Researcher: The target is a lipocalin-like domain-containing protein from Prevotellaceae, possibly just one domain of it, and the binder is a nanobody.

Target sequence: MKRYAWLIAIGCMLLTLAACDWESSDNGNLDGFWQMTDVDTLATGGHENVKEQALTWSFQGCILEVRQATHKGTPIYIFKFSHEGDVLKTFNPYLNNRDMEDPLVEDVKDIEPFGFSALSQQFKVLKLTGSRLILQSPTLRLTFRKY

Starting nanobody: QVQLQESGGGLVMTGGSLRLSCAVSGRTSLVSEVAWFRQAPGKEREFVSGMKWYDGTTYSADSVKDRFTISRDKTKNTVYLQMNSLKPEDTAVYYCAAATIPGLDLRLSPSYASYWGQGTQVTVSS

Computed backbone of the complex, before any changes:
Amino acid sequence: MKRYAWLIAIGCMLLTLAACDWESSDNGNLDGFWQMTDVDTLATGGHENVKEQALTWSFQGCILEVRQATHKGTPIYIFKFSHEGDVLKTFNPYLNNRDMEDPLVEDVKDIEPFGFSALSQQFKVLKLTGSRLILQSPTLRLTFRKY
Amino acid sequence: QVQLQESGGGLVMTGGSLRLSCAVSGRTSLVSEVAWFRQAPGKEREFVSGMKWYDGTTYSADSVKDRFTISRDKTKNTVYLQMNSLKPEDTAVYYCAAATIPGLDLRLSPSYASYWGQGTQVTVSS
């Protein structure tokens, strides 16, 4: 379904980013739904399988959606993002809640469960294929599989 | 987003037992780990025992692993610390803590906890 294409086109027109245009906001392999499967903690070498938590990241256009797919009533957060080379930047998260007029996220604790440690976050893209995505923040390595 | 409330502390004789409870409420599906810490007067807060929320894997500090058992009631979102064979050196305020960041290990640092309870006093007398 291409409903995301309209949101991306509108978002891209509102953003004056050099690399982001309306139809070319097709992000290649990045577009679509990704389930987080594993988290590695860089400082300690710790590892955790997180499949049961059902944490998903979805990319389309300039919009990243993060949610917990199997638990009703859990929050959905929307980020702006840019992807240039091996760098993914995420920023300006808001809570997708129409009754509250989609308030901006002000507390990083709200988005930490989805793999963030800052409201504006830079990740190194270690791997991006049609089926695998590996992102590295300053503290974590996040491994995803494509849905 | 997550609230923690400890209960079950009190005064007990050496060799006795206590069971601490930590009621976990709010957005509990986003919790990654729950752990017990304790702090004796004049000492730093130290890890006691922890449990990964989703797979139930448990960890205990070497000083208590033969005497303390962490467990969970999933239907009540309550985490328990069963403390047996209590000693005077177990006297402390016991805190429940929750991590929500996946992959962080609470036994390595209390700073990895996103949420804390207010604590419950355990006093072991001779």

Where does it sit?

Modeller: On a patch of strands, helices and loops that mixes the target's acidic E48 and E112 with its nonpolar V39 and P113. All three CDRs reach it. Numbering is sequential along each chain, with no antibody scheme. Every structure and outcome here is computed, and nothing is measured.

Researcher: The first trial is Y115K in CDR3, where the tyrosine grazes the target's K109. What happens?

Modeller: Predicted affinity is much lower, and no reliable pose emerges. Placing one lysine beside another may cause repulsion, and the aromatic ring is lost too.

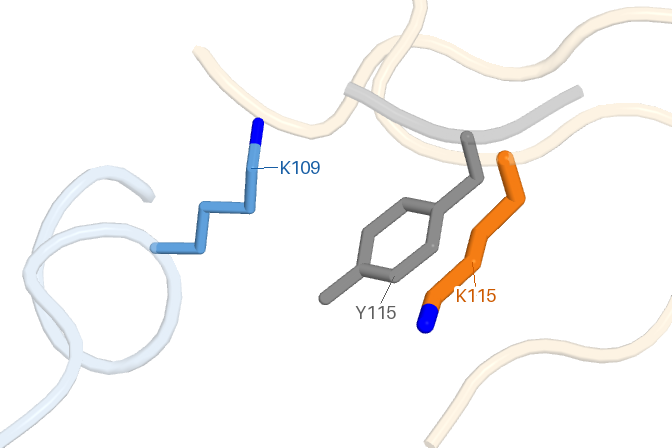
Y115K beside the target's K109, with the old side chain gray, the new one orange and target residues blue. The close-ups each come from a single predicted structure, whose polar contacts are dashed; the discussion ignores those that don't recur across predictions.

Researcher: What about Y112F, also in CDR3? That tyrosine only brushes the target's T44.

Modeller: It is expected to hurt badly, leaving the placement uncertain. Only a hydroxyl goes, and such a faint contact doesn't explain the loss.

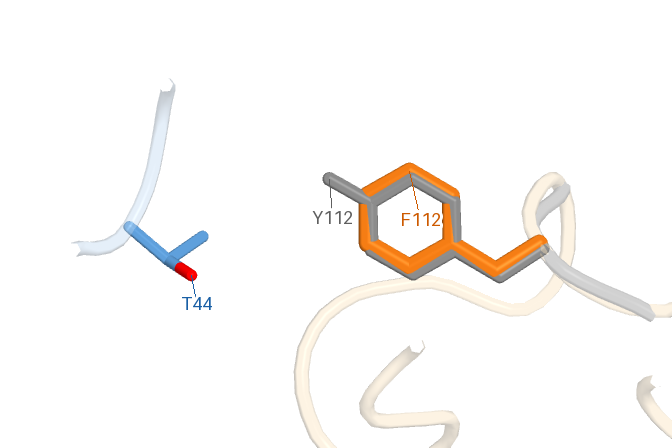
Y112F laid onto the earlier design's pose, near the target's T44.

Researcher: And S114N? This CDR3 serine hydrogen-bonds to the target's E112, and through its backbone to K109.

Modeller: Predicted affinity falls steeply, with no trustworthy pose. Asparagine can also form hydrogen bonds, but it may be too bulky for the spacing that suits serine.

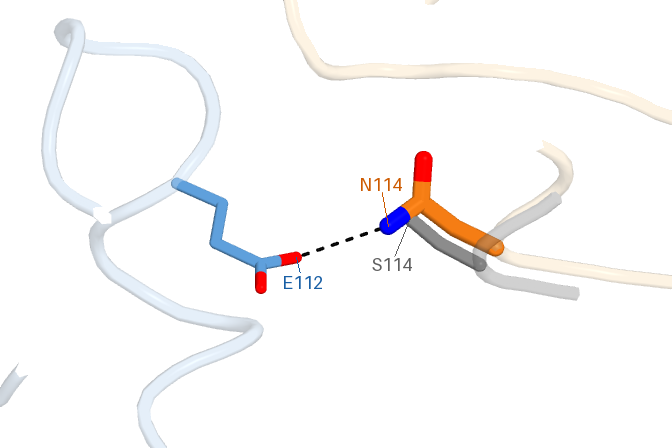
S114N with the target's E112.

Researcher: In CDR1, R27 rests against the target's P75. How does R27P fare?

Modeller: Predicted affinity is higher, so this becomes the best design so far. The proline makes no lasting target contact. However, the binder's Q1 trades a hydrogen bond to the target's Y77 for one to D107, and the binder's Y115 now packs against the target's K109. Proline may restrain the loop in a useful shape.

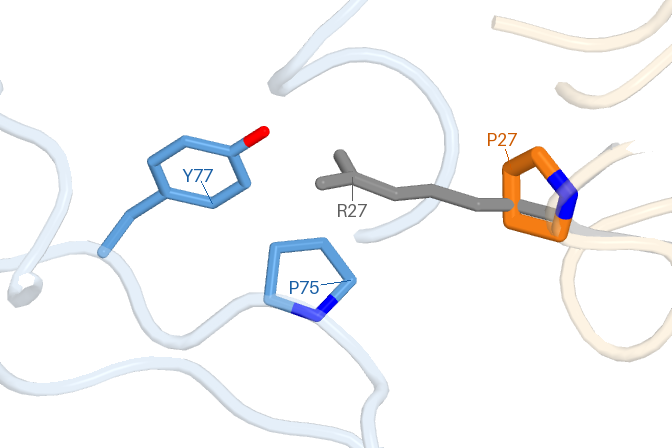
R27P with the target's P75 and Y77.

Researcher: With R27P in place, what does R107A do? This CDR3 arginine has no stable contact with the target.

Modeller: Predicted affinity is essentially unchanged, and the edit is not kept. Alanine makes no lasting contact either, so the long charged side chain seems dispensable.

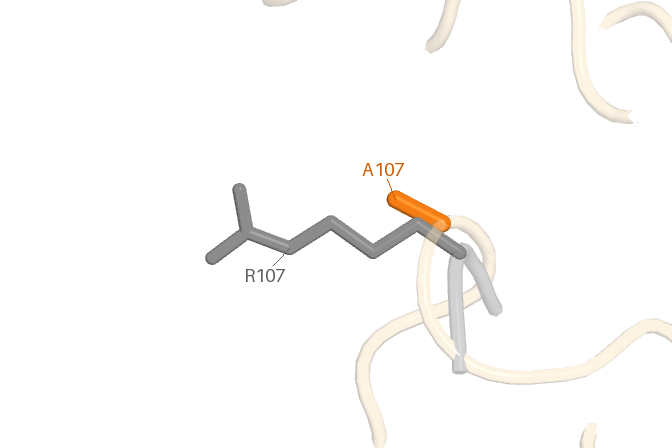
R107A, with no target residue close enough to draw.

Researcher: And Y115K on this background, where the tyrosine lies against the target's K109?

Modeller: It is expected to hurt, though less severely than before. The lysine holds no contact, and the binder's S114 loses its hydrogen bond to the target's E112. The ring probably gives K109's hydrocarbon stem a surface to lie on while steadying the neighbouring serine.

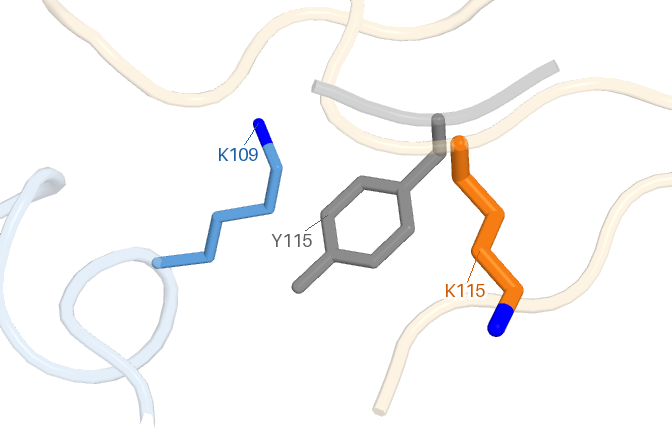
Y115K on the R27P background, with the target's K109.

Researcher: P102 in CDR3 sits against the target's V39 and P113. What comes of P102T?

Modeller: Much lower predicted affinity, without a dependable pose. A small, polar, branched side chain may be a poor match for those nonpolar neighbours.

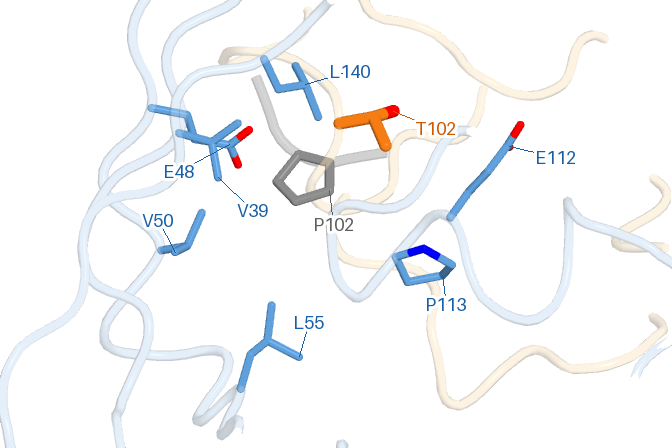
P102T among the target's V39, E48, V50, L55, E112, P113 and L140.

Researcher: Y54 in CDR2 lies along the target's E52 and Q53 and hydrogen-bonds to Q68. How about Y54F?

Modeller: Predicted affinity is lower. The ring keeps its packing, but the bond to Q68 goes with the hydroxyl, which probably accounts for the loss. The binder's Y115 also slips off the target's K109.

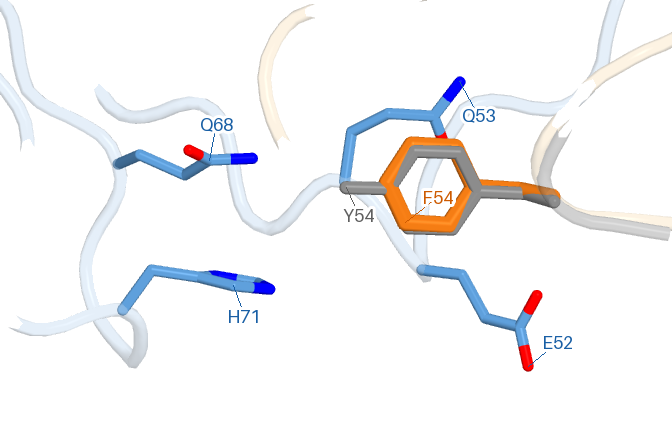
Y54F with the target's E52, Q53, Q68 and H71.

Researcher: What about L30P in CDR1? In the best design so far, the leucine nestles among the target's Q68, P75, P113 and F114.

Modeller: That is expected to hurt greatly, and the binder has no convincing placement. Proline likely cannot reach as far into this largely nonpolar patch, and it may distort the backbone.

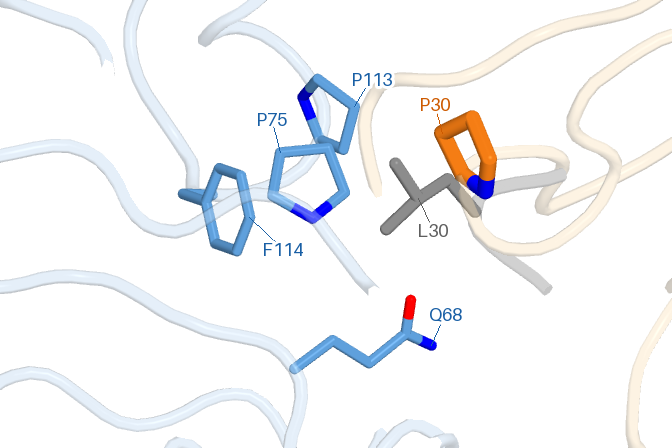
L30P with the target's Q68, P75, P113 and F114.

Researcher: S111 in CDR3 has no regular partner on the target. What does S111E do?

Modeller: It lowers predicted affinity. Glutamate finds no partner either, while the binder's L30 loses its packing on the target's Q68, and the binder's T100 its packing on P113. Added negative charge may be unwelcome near an acidic site, or the loop may shift.

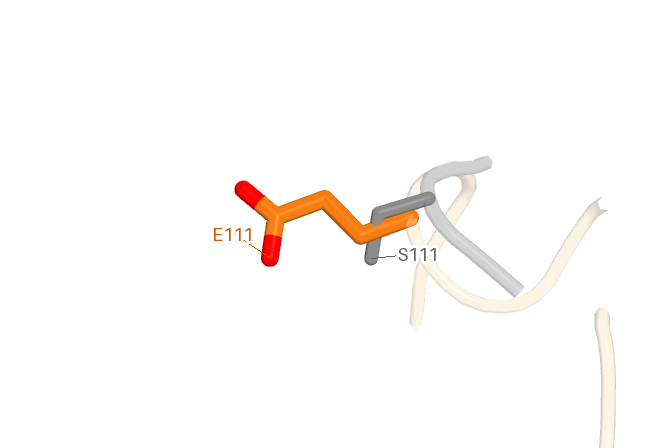
S111E, with no target residue near enough to show.

Researcher: And D55S in CDR2? The aspartate likewise makes no persistent target contact.

Modeller: This is expected to help, and it joins R27P in the best design so far. Serine adds no contact, so the contacts don't explain the gain. Shedding a negative charge next to the binder's Y54, which lies against the target's E52, might ease repulsion.

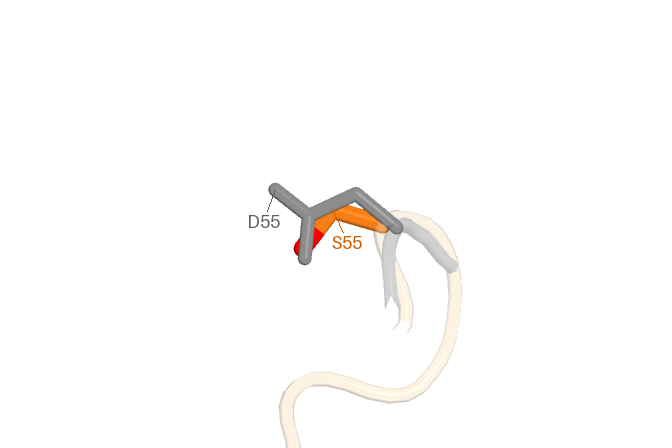
D55S, with no target residue within drawing range.

Researcher: T100 in CDR3 leans on the target's P113. What happens with T100A?

Modeller: Predicted affinity drops sharply, even though alanine still touches P113. Threonine's hydroxyl or branched shape may support the loop in a way that this contact doesn't reveal.

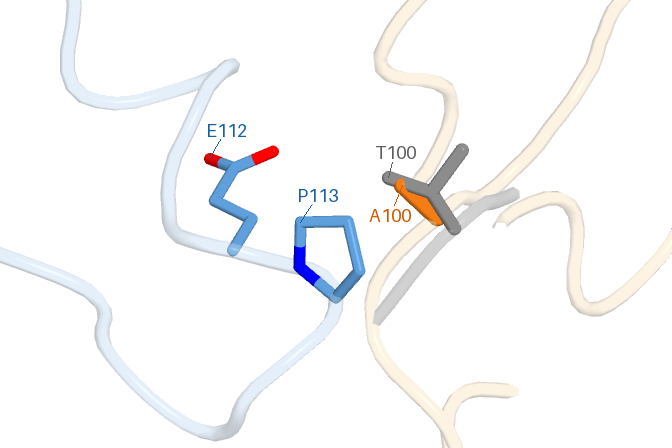
T100A with the target's E112 and P113.

Researcher: How does Y115L do, replacing the ring that rests against the target's K109?

Modeller: It is expected to hurt a great deal. Leucine keeps no stable hold on the target. Since an uncharged replacement also loses, repulsion is unlikely to be the whole story with lysine. Tyrosine's flat ring, or perhaps its hydroxyl, seems to matter.

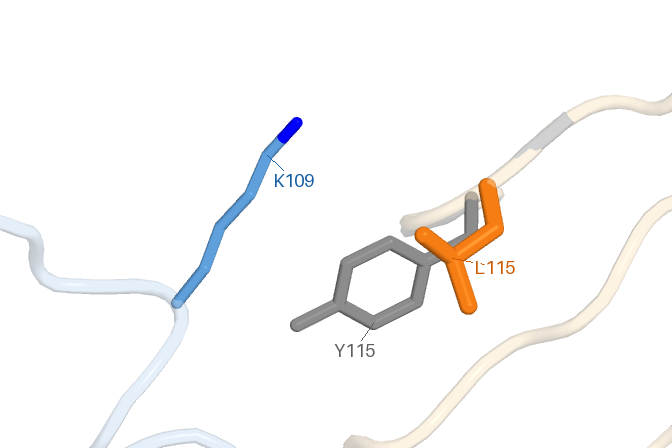
Y115L with the target's K109.

Researcher: The backbone of G103 in CDR3 hydrogen-bonds to the target's T41 and E48. What about G103T?

Modeller: Predicted affinity is far lower. Threonine touches the target's V39, H47 and E48 and bonds to T41, but the backbone bond to E48 is gone. The binder's P102 also shifts from the target's V39 to E48. Glycine probably lets the backbone approach the strands closely, and extra side-chain contacts don't make up for that.

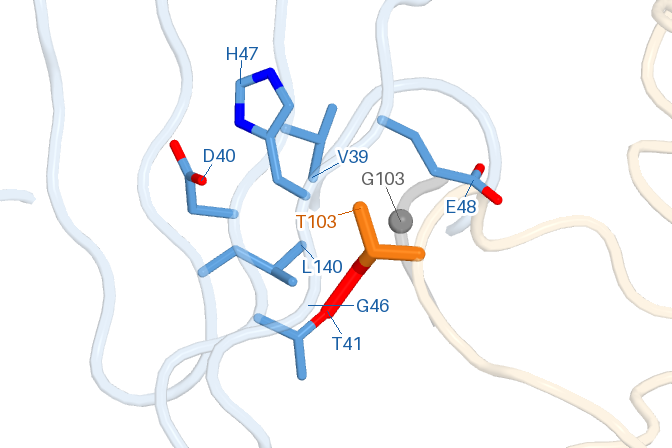
G103T with the target's V39, D40, T41, G46, H47, E48 and L140.

Researcher: What does P102F do, where the proline meets the target's V39 and P113?

Modeller: It raises predicted affinity and is carried forward with R27P and D55S. The ring keeps P113, leaves V39 and reaches the target's E48, V50, Q53 and L55. The binder's T100 gains a hydrogen bond to the target's E112, and the binder's I101 now meets L140. Phenylalanine seems to fill a partly nonpolar hollow that proline only begins to occupy and that threonine suits poorly.

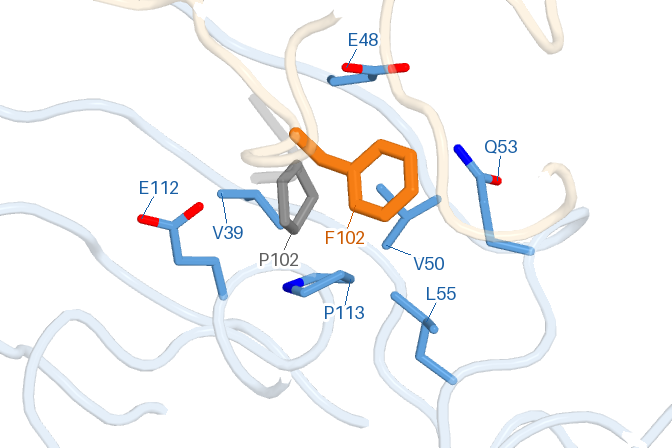
P102F with the target's V39, E48, V50, Q53, L55, E112 and P113.

Researcher: And S32Y in CDR1, where the serine just skims the target's E48?

Modeller: Predicted affinity is lower, so the serine stays. Tyrosine packs against the target's Q53 and P113 and hydrogen-bonds to the P113 backbone, while the binder's F102 picks up the target's M36, V39 and G115. But the binder's T100 loses both E112 and P113 on the target, and the binder's I101 loses L140. The added ring probably crowds CDR3 out of position.

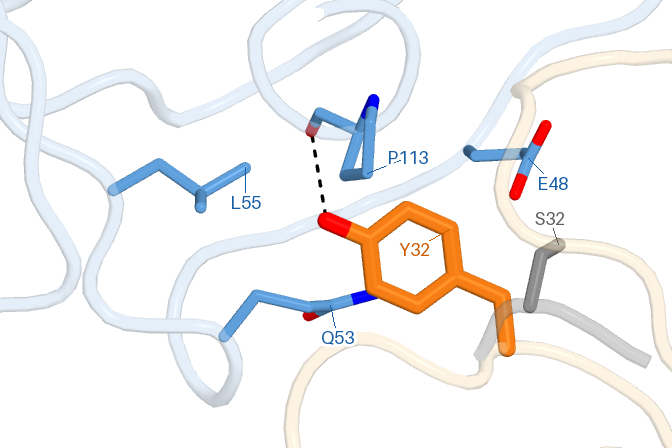
S32Y with the target's E48, Q53, L55 and P113.

Researcher: Which design is best overall?

Modeller: The one carrying R27P, D55S and P102F. Its predicted affinity is much higher than the starting design's, and its interface is modelled with confidence.

Final sequence: QVQLQESGGGLVMTGGSLRLSCAVSGPTSLVSEVAWFRQAPGKEREFVSGMKWYSGTTYSADSVKDRFTISRDKTKNTVYLQMNSLKPEDTAVYYCAAATIFGLDLRLSPSYASYWGQGTQVTVSS

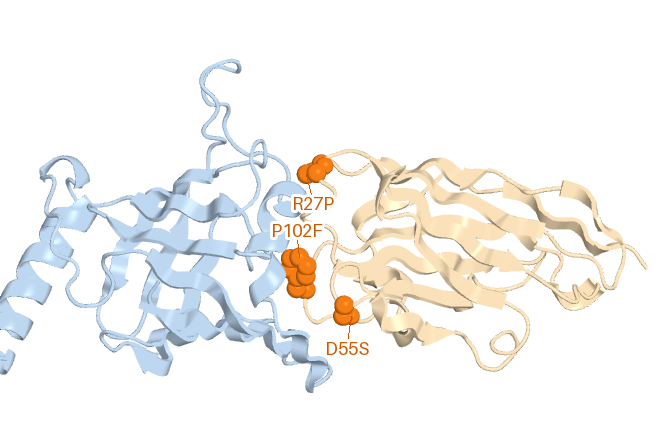
The whole final complex, with the target pale blue, the binder pale orange and side chains that differ from the start as orange spheres.

Researcher: So what does this target want from a binder?

Modeller: The predictions favor nonpolar packing around the target's P113, supplied by the binder's L30 and by a large aromatic at 102 that also reaches the target's V50 and L55. They favor glycine at binder position 103, whose backbone bonds to the target's T41 and E48. Small hydroxyl side chains, the binder's T100 and S114, suit the target's E112. Tyrosine is preferred at binder position 54 for the target's Q68, at 115 for K109, and at 112 for unclear reasons. The binder's K52 forms a salt bridge with the target's E48, though no trial tests it.

Outside the direct contacts, the predictions favor proline at binder position 27 and serine over acidic residues at 55 and 111. They argue against proline at 30, threonine at 102, and extra bulk at 32, 103 or 114. At 32 and 103, even new contacts do not pay for disturbing the ones CDR3 already makes.